# Designing a minibinder for an archaeal glycosyltransferase 2-like protein

The target was a glycosyltransferase 2-like domain-containing protein from Archaea.

Target sequence: MPIIKHERRQKDGEIFTPTISLIVPLFNKEEEVAGCVEKLFNYASKYGGFVEIFLVDNGSQDQTYEMAYAAIEINKKKFPRLRAKLIRLTERFEISEIIELCSRYALGQKMAIVKCEKKRMKAEVL

Starting binder: HTIELTDEQQDIAEKYLEDAMLKILQNGDKEVYYEFESDNILFMLYVYPKGYEIEYKIYAKILN

Co-folded model of the target and the binder:
């Protein structure tokens, strides 16, 4: 009797699960980055295909780089199939420049920015 | 006029944003829509790609 597995929806006669590159720009996020990395690894792990993560320390003046490094090492043990790279920039760059830099090394067919923010969300009342 | 989401409401919305990001990247969706009720408010969350960013808008309808 065959074992039925969950399958991804097939497109054009093939199972379509694009490879994904996520870019996380960081600036002065020493207090937030550990939580951001943990959340990101958790929900990225739910993706059934290849995901790589670029954490980009964009010229931080605090301990963001060191905290990101530690967070990656911890979460790689929990999710060994996720790929993460930590890039340290010595000065601030625009988001478009960070995207261009990462695009030279990205293996993903799709790319997206993931922000590490503690920002209160607002709703427009109808 | 806008209202701020409470911590509980924001946790719900952020989980939907994470789910929407994966759907947009995996399926190429142009927009993903979620509703949830909390504290007698109906929240309507629209999530969509813009370039390499994932943007969203949240609307609220106060229920009587």
């Amino acid at each position: 009797m065959p074992i039925i597995k969950h399958e991804r929806r097939q497109k054009d006669g093939e199972i379509f699960t694009p490879t994904i590159s996520l870019i996380v720009p960081l600036f002065n996020k020493e207090e937030e980055v550990a939580g951001c990395v943990e959340k990101l690894f958790n929900y990225a792990s739910k993706y059934g295909g290849f995901v790589e993560i670029f954490l980009v320390d964009n010229g931080s003046q605090d301990q963001t780089y060191e905290m990101a490094y530690a967070a990656i090492e911890i979460n790689k043990k929990k999710f060994p199939r996720l790929r993460a790279k930590l890039i340290r920039l010595t000065e601030r760059f625009e988001i478009s420049e960070i995207i261009e830099l990462c695009s030279r090394y990205a293996l993903g067919q799709k790319m997206a920015i993931v922000k590490c923010e503690k920002k209160r969300m607002k709703a427009e009342v109808l | 006029h806008t209202i701020e989401l409470t911590d509980e409401q924001q946790d719900i919305a952020e989980k939907y944003l994470e789910d929407a990001m994966l759907k947009i990247l995996q399926n190429g969706d142009k927009e993903v829509y979620y509703e949830f009720e909390s504290d007698n408010i109906l929240f309507m969350l629209y999530v969509y790609p813009k370039g390499y960013e994932i943007e969203y808008k949240i609307y609220a309808k106060i229920l009587n």

Nothing was tested at the bench: all structures and changes in binding are computed predictions.

## A binder loop and the first strand

The first design carried Tyr52Asn, in a binder loop where the tyrosine lay against the target's Ile99 and Met111 and shared a backbone hydrogen bond with Ile113. Predicted binding was weaker. Asparagine kept the bond and the Ile99 contact but lost Met111, probably because a small polar side chain covers less of this greasy patch.

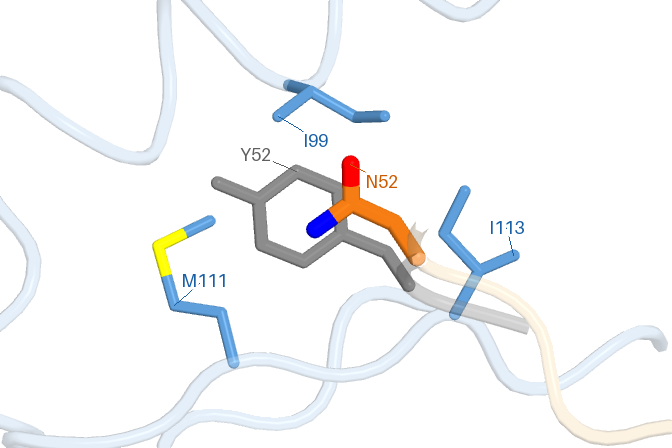
Tyr52Asn near target Ile99, Met111 and Ile113, with the old side chain gray, the new one orange and the target's residues blue. These views use one predicted model apiece and draw its polar contacts as dashes; the text goes by what most predictions agree on, which may be fewer bonds.

Thr2Glu changed a residue in the binder's first strand that touched target Ala123. Predicted binding hardly moved, so the starting binder remained the running best. Glutamate also reached target Lys122, but formed no salt bridge.

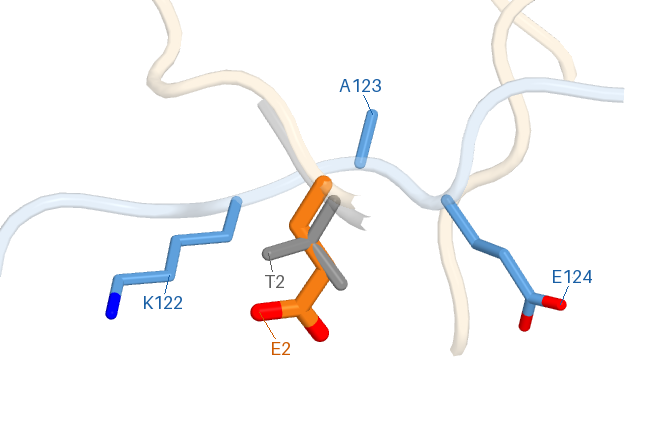
Thr2Glu beside target Lys122, Ala123 and Glu124.

Next came Glu4Asp/Gln26Glu/Lys30Asp. The binder's Glu4 rested on target Arg120 and Lys122, Gln26 touched target Tyr47, and Lys30 had no lasting partner. This was a better predicted binder and became the running best. Asp4 formed a salt bridge with Lys122, Glu26 stayed on Tyr47, and Asp30 remained free. The new charge pair may have helped, though the three mutations cannot be separated here.

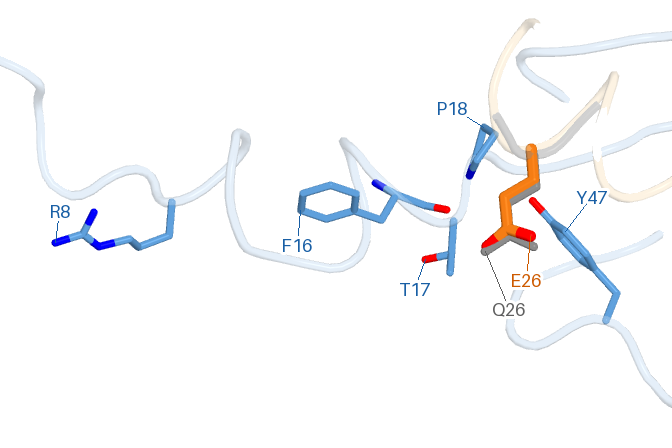
Gln26Glu with target Arg8, Phe16, Thr17, Pro18 and Tyr47.

## The helix and its neighbors

Leu25Arg/Tyr52Thr/Tyr56Arg replaced three bulky binder residues: Leu25 on target Ile20 and Ala112, Tyr52 on Ile99 and Met111, and Tyr56 on Met121. Predicted binding was far weaker, and the binder could not be placed reliably. Putting charged or small polar groups against so much nonpolar surface was a likely cause.

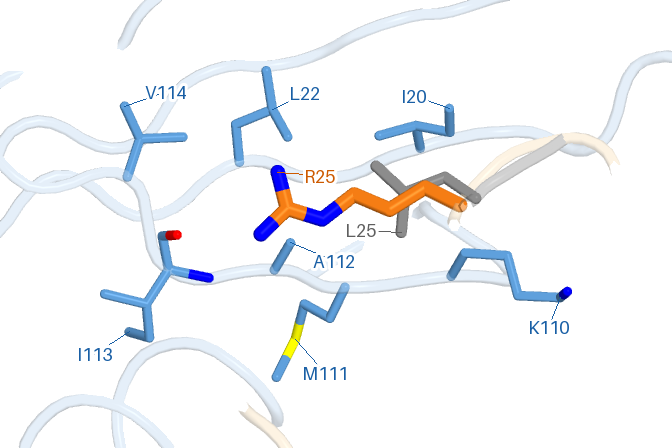
Leu25Arg overlaid on the earlier pose, near target Ile20, Leu22 and Ala112.

Glu14Asp/Tyr52Phe shortened the helix residue that made a salt bridge with target Lys39 and removed the hydroxyl from the ring on target Ile99 and Met111. The result was a much poorer predicted binder, with an uncertain pose. Aspartate may have fallen short of Lys39, or the hydroxyl may have mattered; no contacts were available to decide.

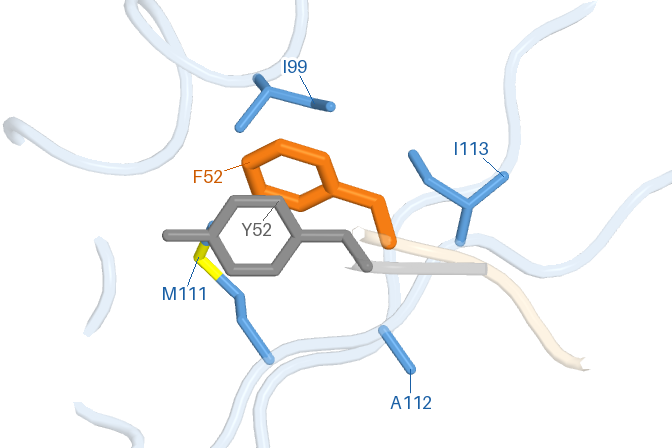
Tyr52Phe superposed on the earlier pose, beside target Ile99, Met111, Ala112 and Ile113.

Leu5Glu/Glu14Lys reversed the charge facing target Lys39 and replaced a leucine that lay along target Met121, Lys122 and Ala123, with backbone bonds to Arg120 and Met121. Predicted binding fell steeply, leaving no trustworthy arrangement of the two chains. Repulsion from Lys39 and loss of the leucine's packing were both plausible reasons.

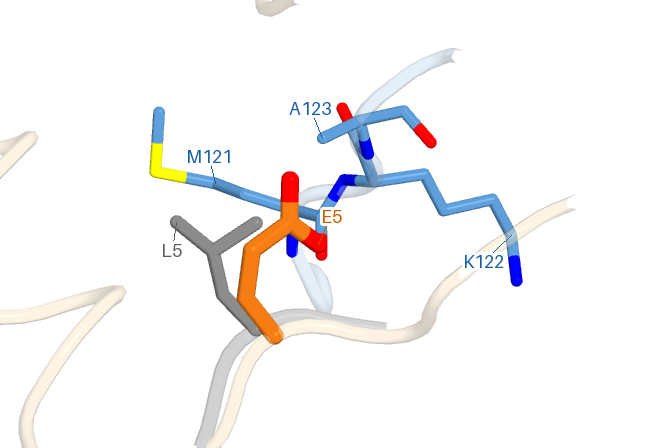
Leu5Glu set onto the earlier pose, along target Met121, Lys122 and Ala123.

Leu22Phe enlarged a binder helix residue that touched target Tyr43 and Tyr47. Predicted binding was stronger, and the mutation joined the running best. The ring kept both tyrosines and added the target's Ile20, Leu22 and Ala44, suggesting that it filled a hydrophobic pocket more completely. Nearby, binder Leu25 gained target Lys110, while binder Met21 let go of Tyr43.

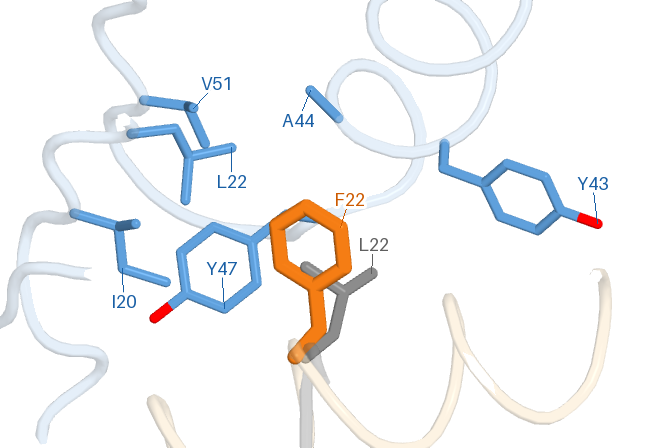
Leu22Phe among target Ile20, Leu22, Tyr43, Ala44, Tyr47 and Val51.

Leu17Met altered a helix residue that only grazed target Met121. The design was an equally good predicted binder and was not kept. Methionine made the same faint contact, so the swap apparently offered the target nothing new.

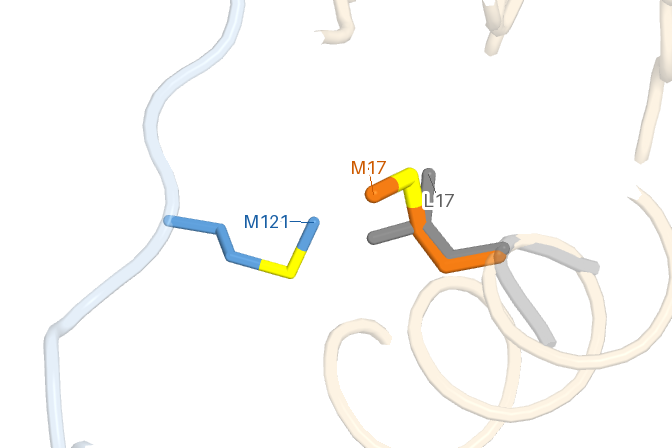
Leu17Met near target Met121.

## The strand pairing and the rim

Ile3Glu changed a binder residue that paired its backbone with target Ala123 and leaned on Val125. Predicted binding was much weaker. Glutamate held neither contact, and binder Leu25 lost target Lys110. Isoleucine favors strands and suits a valine neighbor, so its packing probably supported the backbone pairing too.

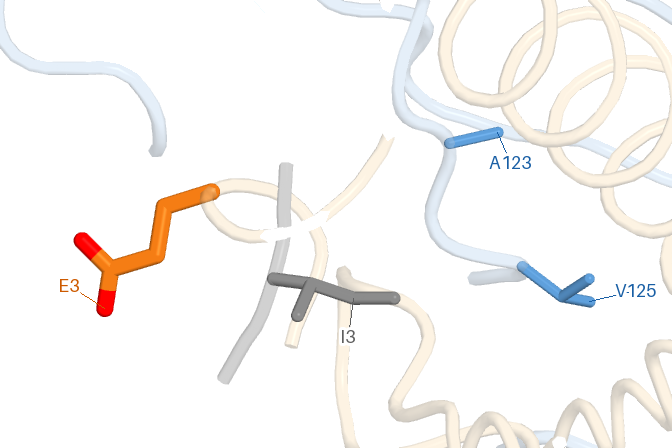
Ile3Glu beside target Ala123 and Val125.

Lys15Ser shortened a helix side chain that just brushed target Tyr43. There was no clear change in predicted binding, and lysine stayed. Serine did hydrogen-bond to Tyr43, but such a bond may gain little when water can satisfy the same groups.

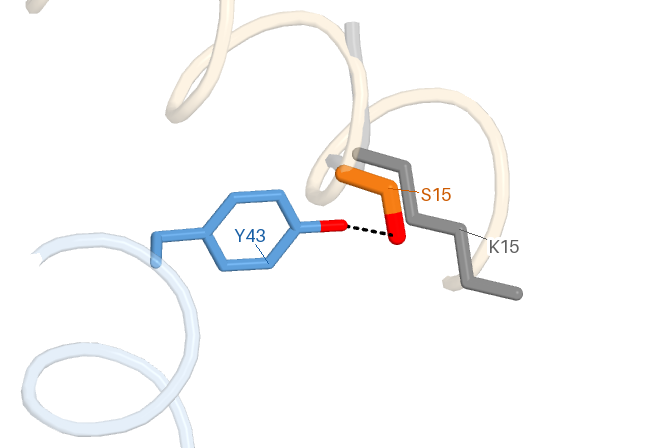
Lys15Ser next to target Tyr43.

In Asp4Tyr/Gln10Asn, the outgoing aspartate paired with target Lys122, while the glutamine hydrogen-bonded to target Arg120 and the backbones of Lys119 and Met121. Predicted binding held about level, and neither mutation was adopted. Tyr4 lay on Arg120 and Lys122 without a salt bridge, and Asn10 kept only its Met121 contacts. Binder Leu5 lost Ala123, but Glu14 and Leu17 settled against Met121, perhaps offsetting the losses.

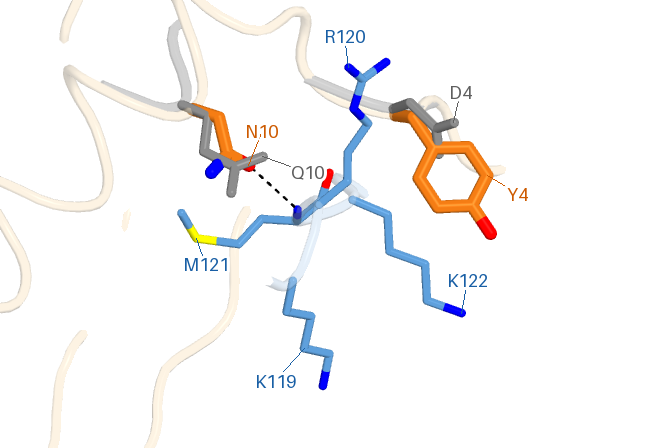
Asp4Tyr and Gln10Asn along target Lys119, Arg120, Met121 and Lys122.

Glu26Gln restored the binder's original residue at the position touching target Tyr47. This was neither a better nor a poorer predicted binder, so glutamate remained. Glutamine added a contact with target Pro18 and a hydrogen bond to the Phe16 backbone. The tie suggested that the charge at 26 had contributed little to the earlier triple mutation.

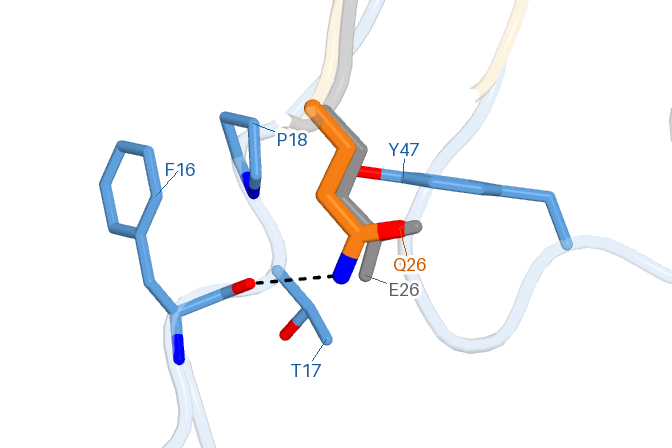
Glu26Gln with target Phe16, Thr17, Pro18 and Tyr47.

## The Tyr43 face and the fourth strand

Glu18Ala/Tyr48Trp trimmed a helix glutamate lying on target Tyr43 and enlarged a strand residue with no stable target contact. Predicted binding strengthened, and both mutations entered the running best. Ala18 still touched Tyr43, Trp48 still had no target partner, and binder Lys57 gained a salt bridge with target Glu124. Removing a charge beside the aromatic ring may have helped, as may tryptophan acting through the binder's fold; neither was tried alone.

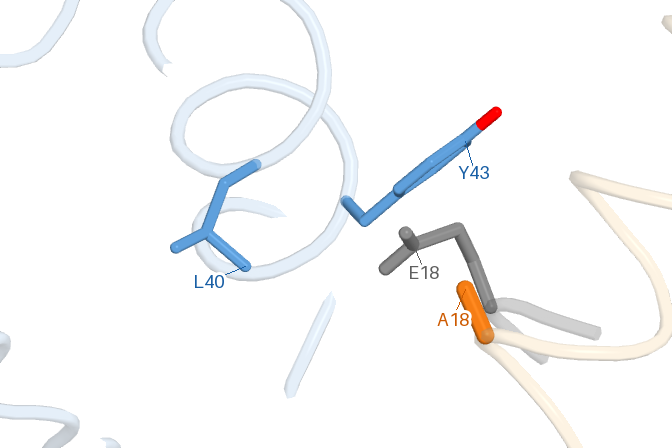
Glu18Ala near target Leu40 and Tyr43.

Asp4Leu/Leu17Asn/Leu25Gln replaced the binder's partner for target Lys122, the leucine skimming Met121, and the leucine on Ile20, Lys110 and Ala112. It made a far poorer predicted binder with no dependable pose. Like the earlier design with Arg25, it put a polar group on a largely nonpolar patch, though both designs carried other mutations.

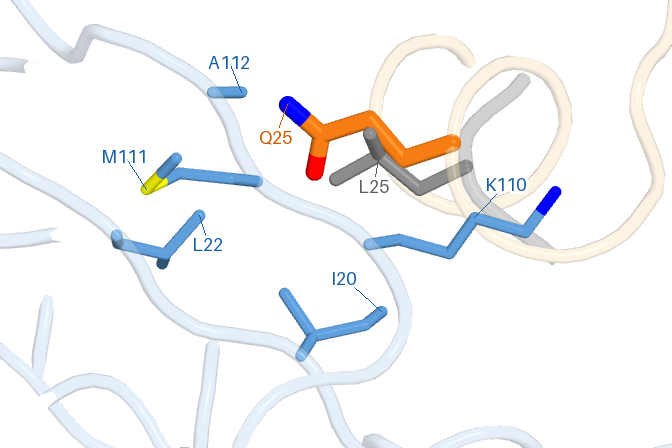
Leu25Gln overlaid on the earlier pose, near target Ile20, Leu22, Lys110 and Ala112.

Thr6Trp/Ile58Trp changed a binder threonine at the fringe of target Arg120 and an isoleucine that sat on Met121 and Ala123, its backbone bonded to Glu124. Predicted binding weakened. Trp6 lay against Arg120 and Trp58 kept the isoleucine's contacts, but binder Leu5 lost Ala123, Gln10 lost its bond to Arg120, and Lys15 left Tyr43. The large rings may have nudged their neighbors out of place.

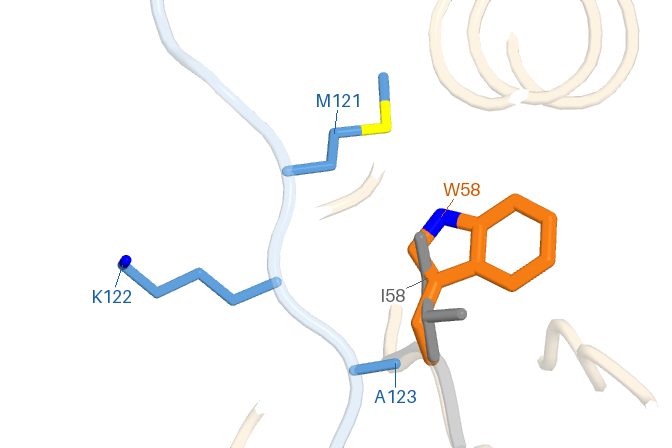
Ile58Trp against target Met121, Lys122 and Ala123.

Ala18Val/Tyr56Ile introduced branched side chains where the binder met target Tyr43 and Met121, respectively. The design was a poorer predicted binder. Val18 still touched Tyr43, but Ile56 no longer held the target. Binder Glu14 gained Met121 while Ala13 lost it, and Phe22 slipped off the target's Leu22 and Tyr43. Isoleucine may have lacked the reach, or valine may have crowded the helix.

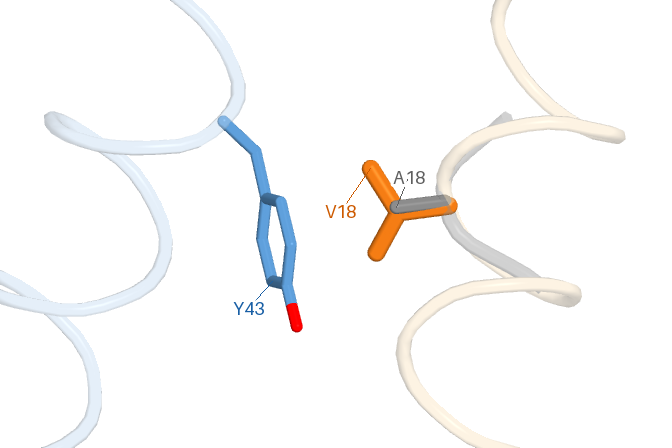
Ala18Val beside target Tyr43.

Glu14Tyr/Ile58Lys replaced the binder's acid facing target Lys39 and its isoleucine on Met121 and Ala123. Predicted binding was far weaker, and the binder's position became uncertain. Tyrosine cannot supply that salt bridge, and lysine brought charge to a nonpolar contact, so either could have been responsible.

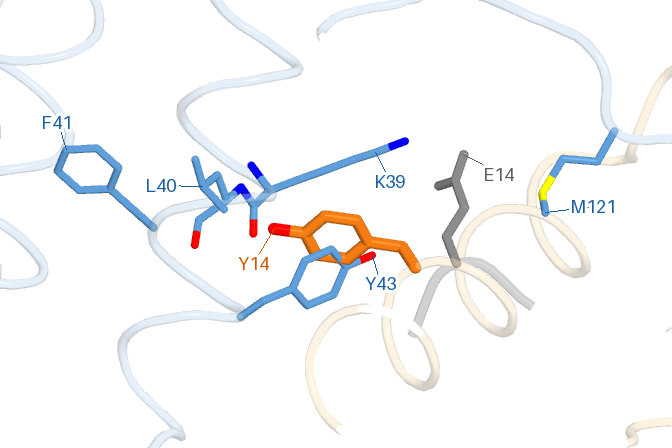
Glu14Tyr superposed on the earlier pose, near target Lys39, Leu40, Phe41, Tyr43 and Met121.

Asp4Glu/Phe22Arg lengthened the acid paired with target Lys122 and replaced the ring between target Tyr43 and Tyr47. Predicted binding dropped sharply. Glu4 touched Arg120 and Lys122 without the salt bridge, and Arg22 made only glancing contact with the tyrosines. Binder Met21 regained Tyr43 as Lys15 lost it. The vacated pocket was probably the larger cost, since an earlier design had tolerated losing that bridge.

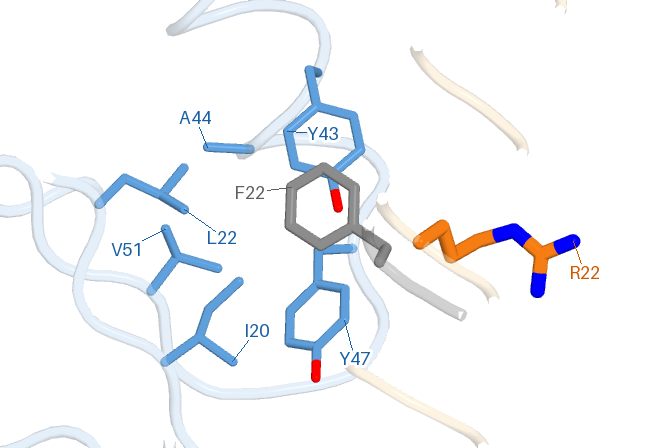
Phe22Arg among target Ile20, Leu22, Tyr43, Ala44, Tyr47 and Val51.

## The whole interface

The best design overall carried Glu4Asp/Glu18Ala/Leu22Phe/Gln26Glu/Lys30Asp/Tyr48Trp. It was a far better predicted binder than the start, with a confidently modelled interface.

Final binder: HTIDLTDEQQDIAEKYLADAMFKILENGDDEVYYEFESDNILFMLYVWPKGYEIEYKIYAKILN

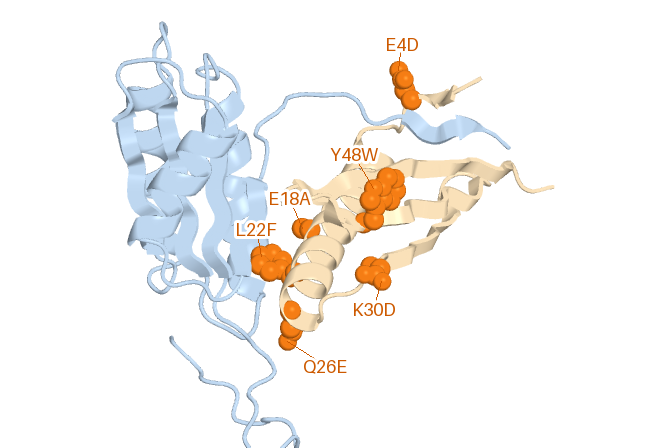
The final complex, with the target pale blue, the binder pale orange and side chains that differ from the start as orange spheres.

The predictions favored a binder that pairs its backbone with the target's C-terminal strand, through binder residues 1, 3, 5, 58 and 60, and covers the nearby nonpolar surfaces. The clearest preferences, each shown by a single mutation, were for isoleucine over glutamate at 3 against target Val125, phenylalanine over leucine at 22 in the Tyr43 and Tyr47 pocket, and tyrosine over asparagine at 52 on Ile99 and Met111.

Combined mutations gave softer support for keeping binder Leu5, Leu25, Tyr56 and Ile58 as packing residues and a small alanine at 18. Every design that replaced Glu14, the partner of target Lys39, was a far poorer predicted binder, although each changed something else too. Asp4 suited target Lys122 but appeared replaceable, and binder positions 2, 15, 17 and 26 tolerated the swaps tried singly.

Above all, the predictions argued against charged or small polar side chains at the main hydrophobic contacts, and more tentatively against extra bulk along the target's strand.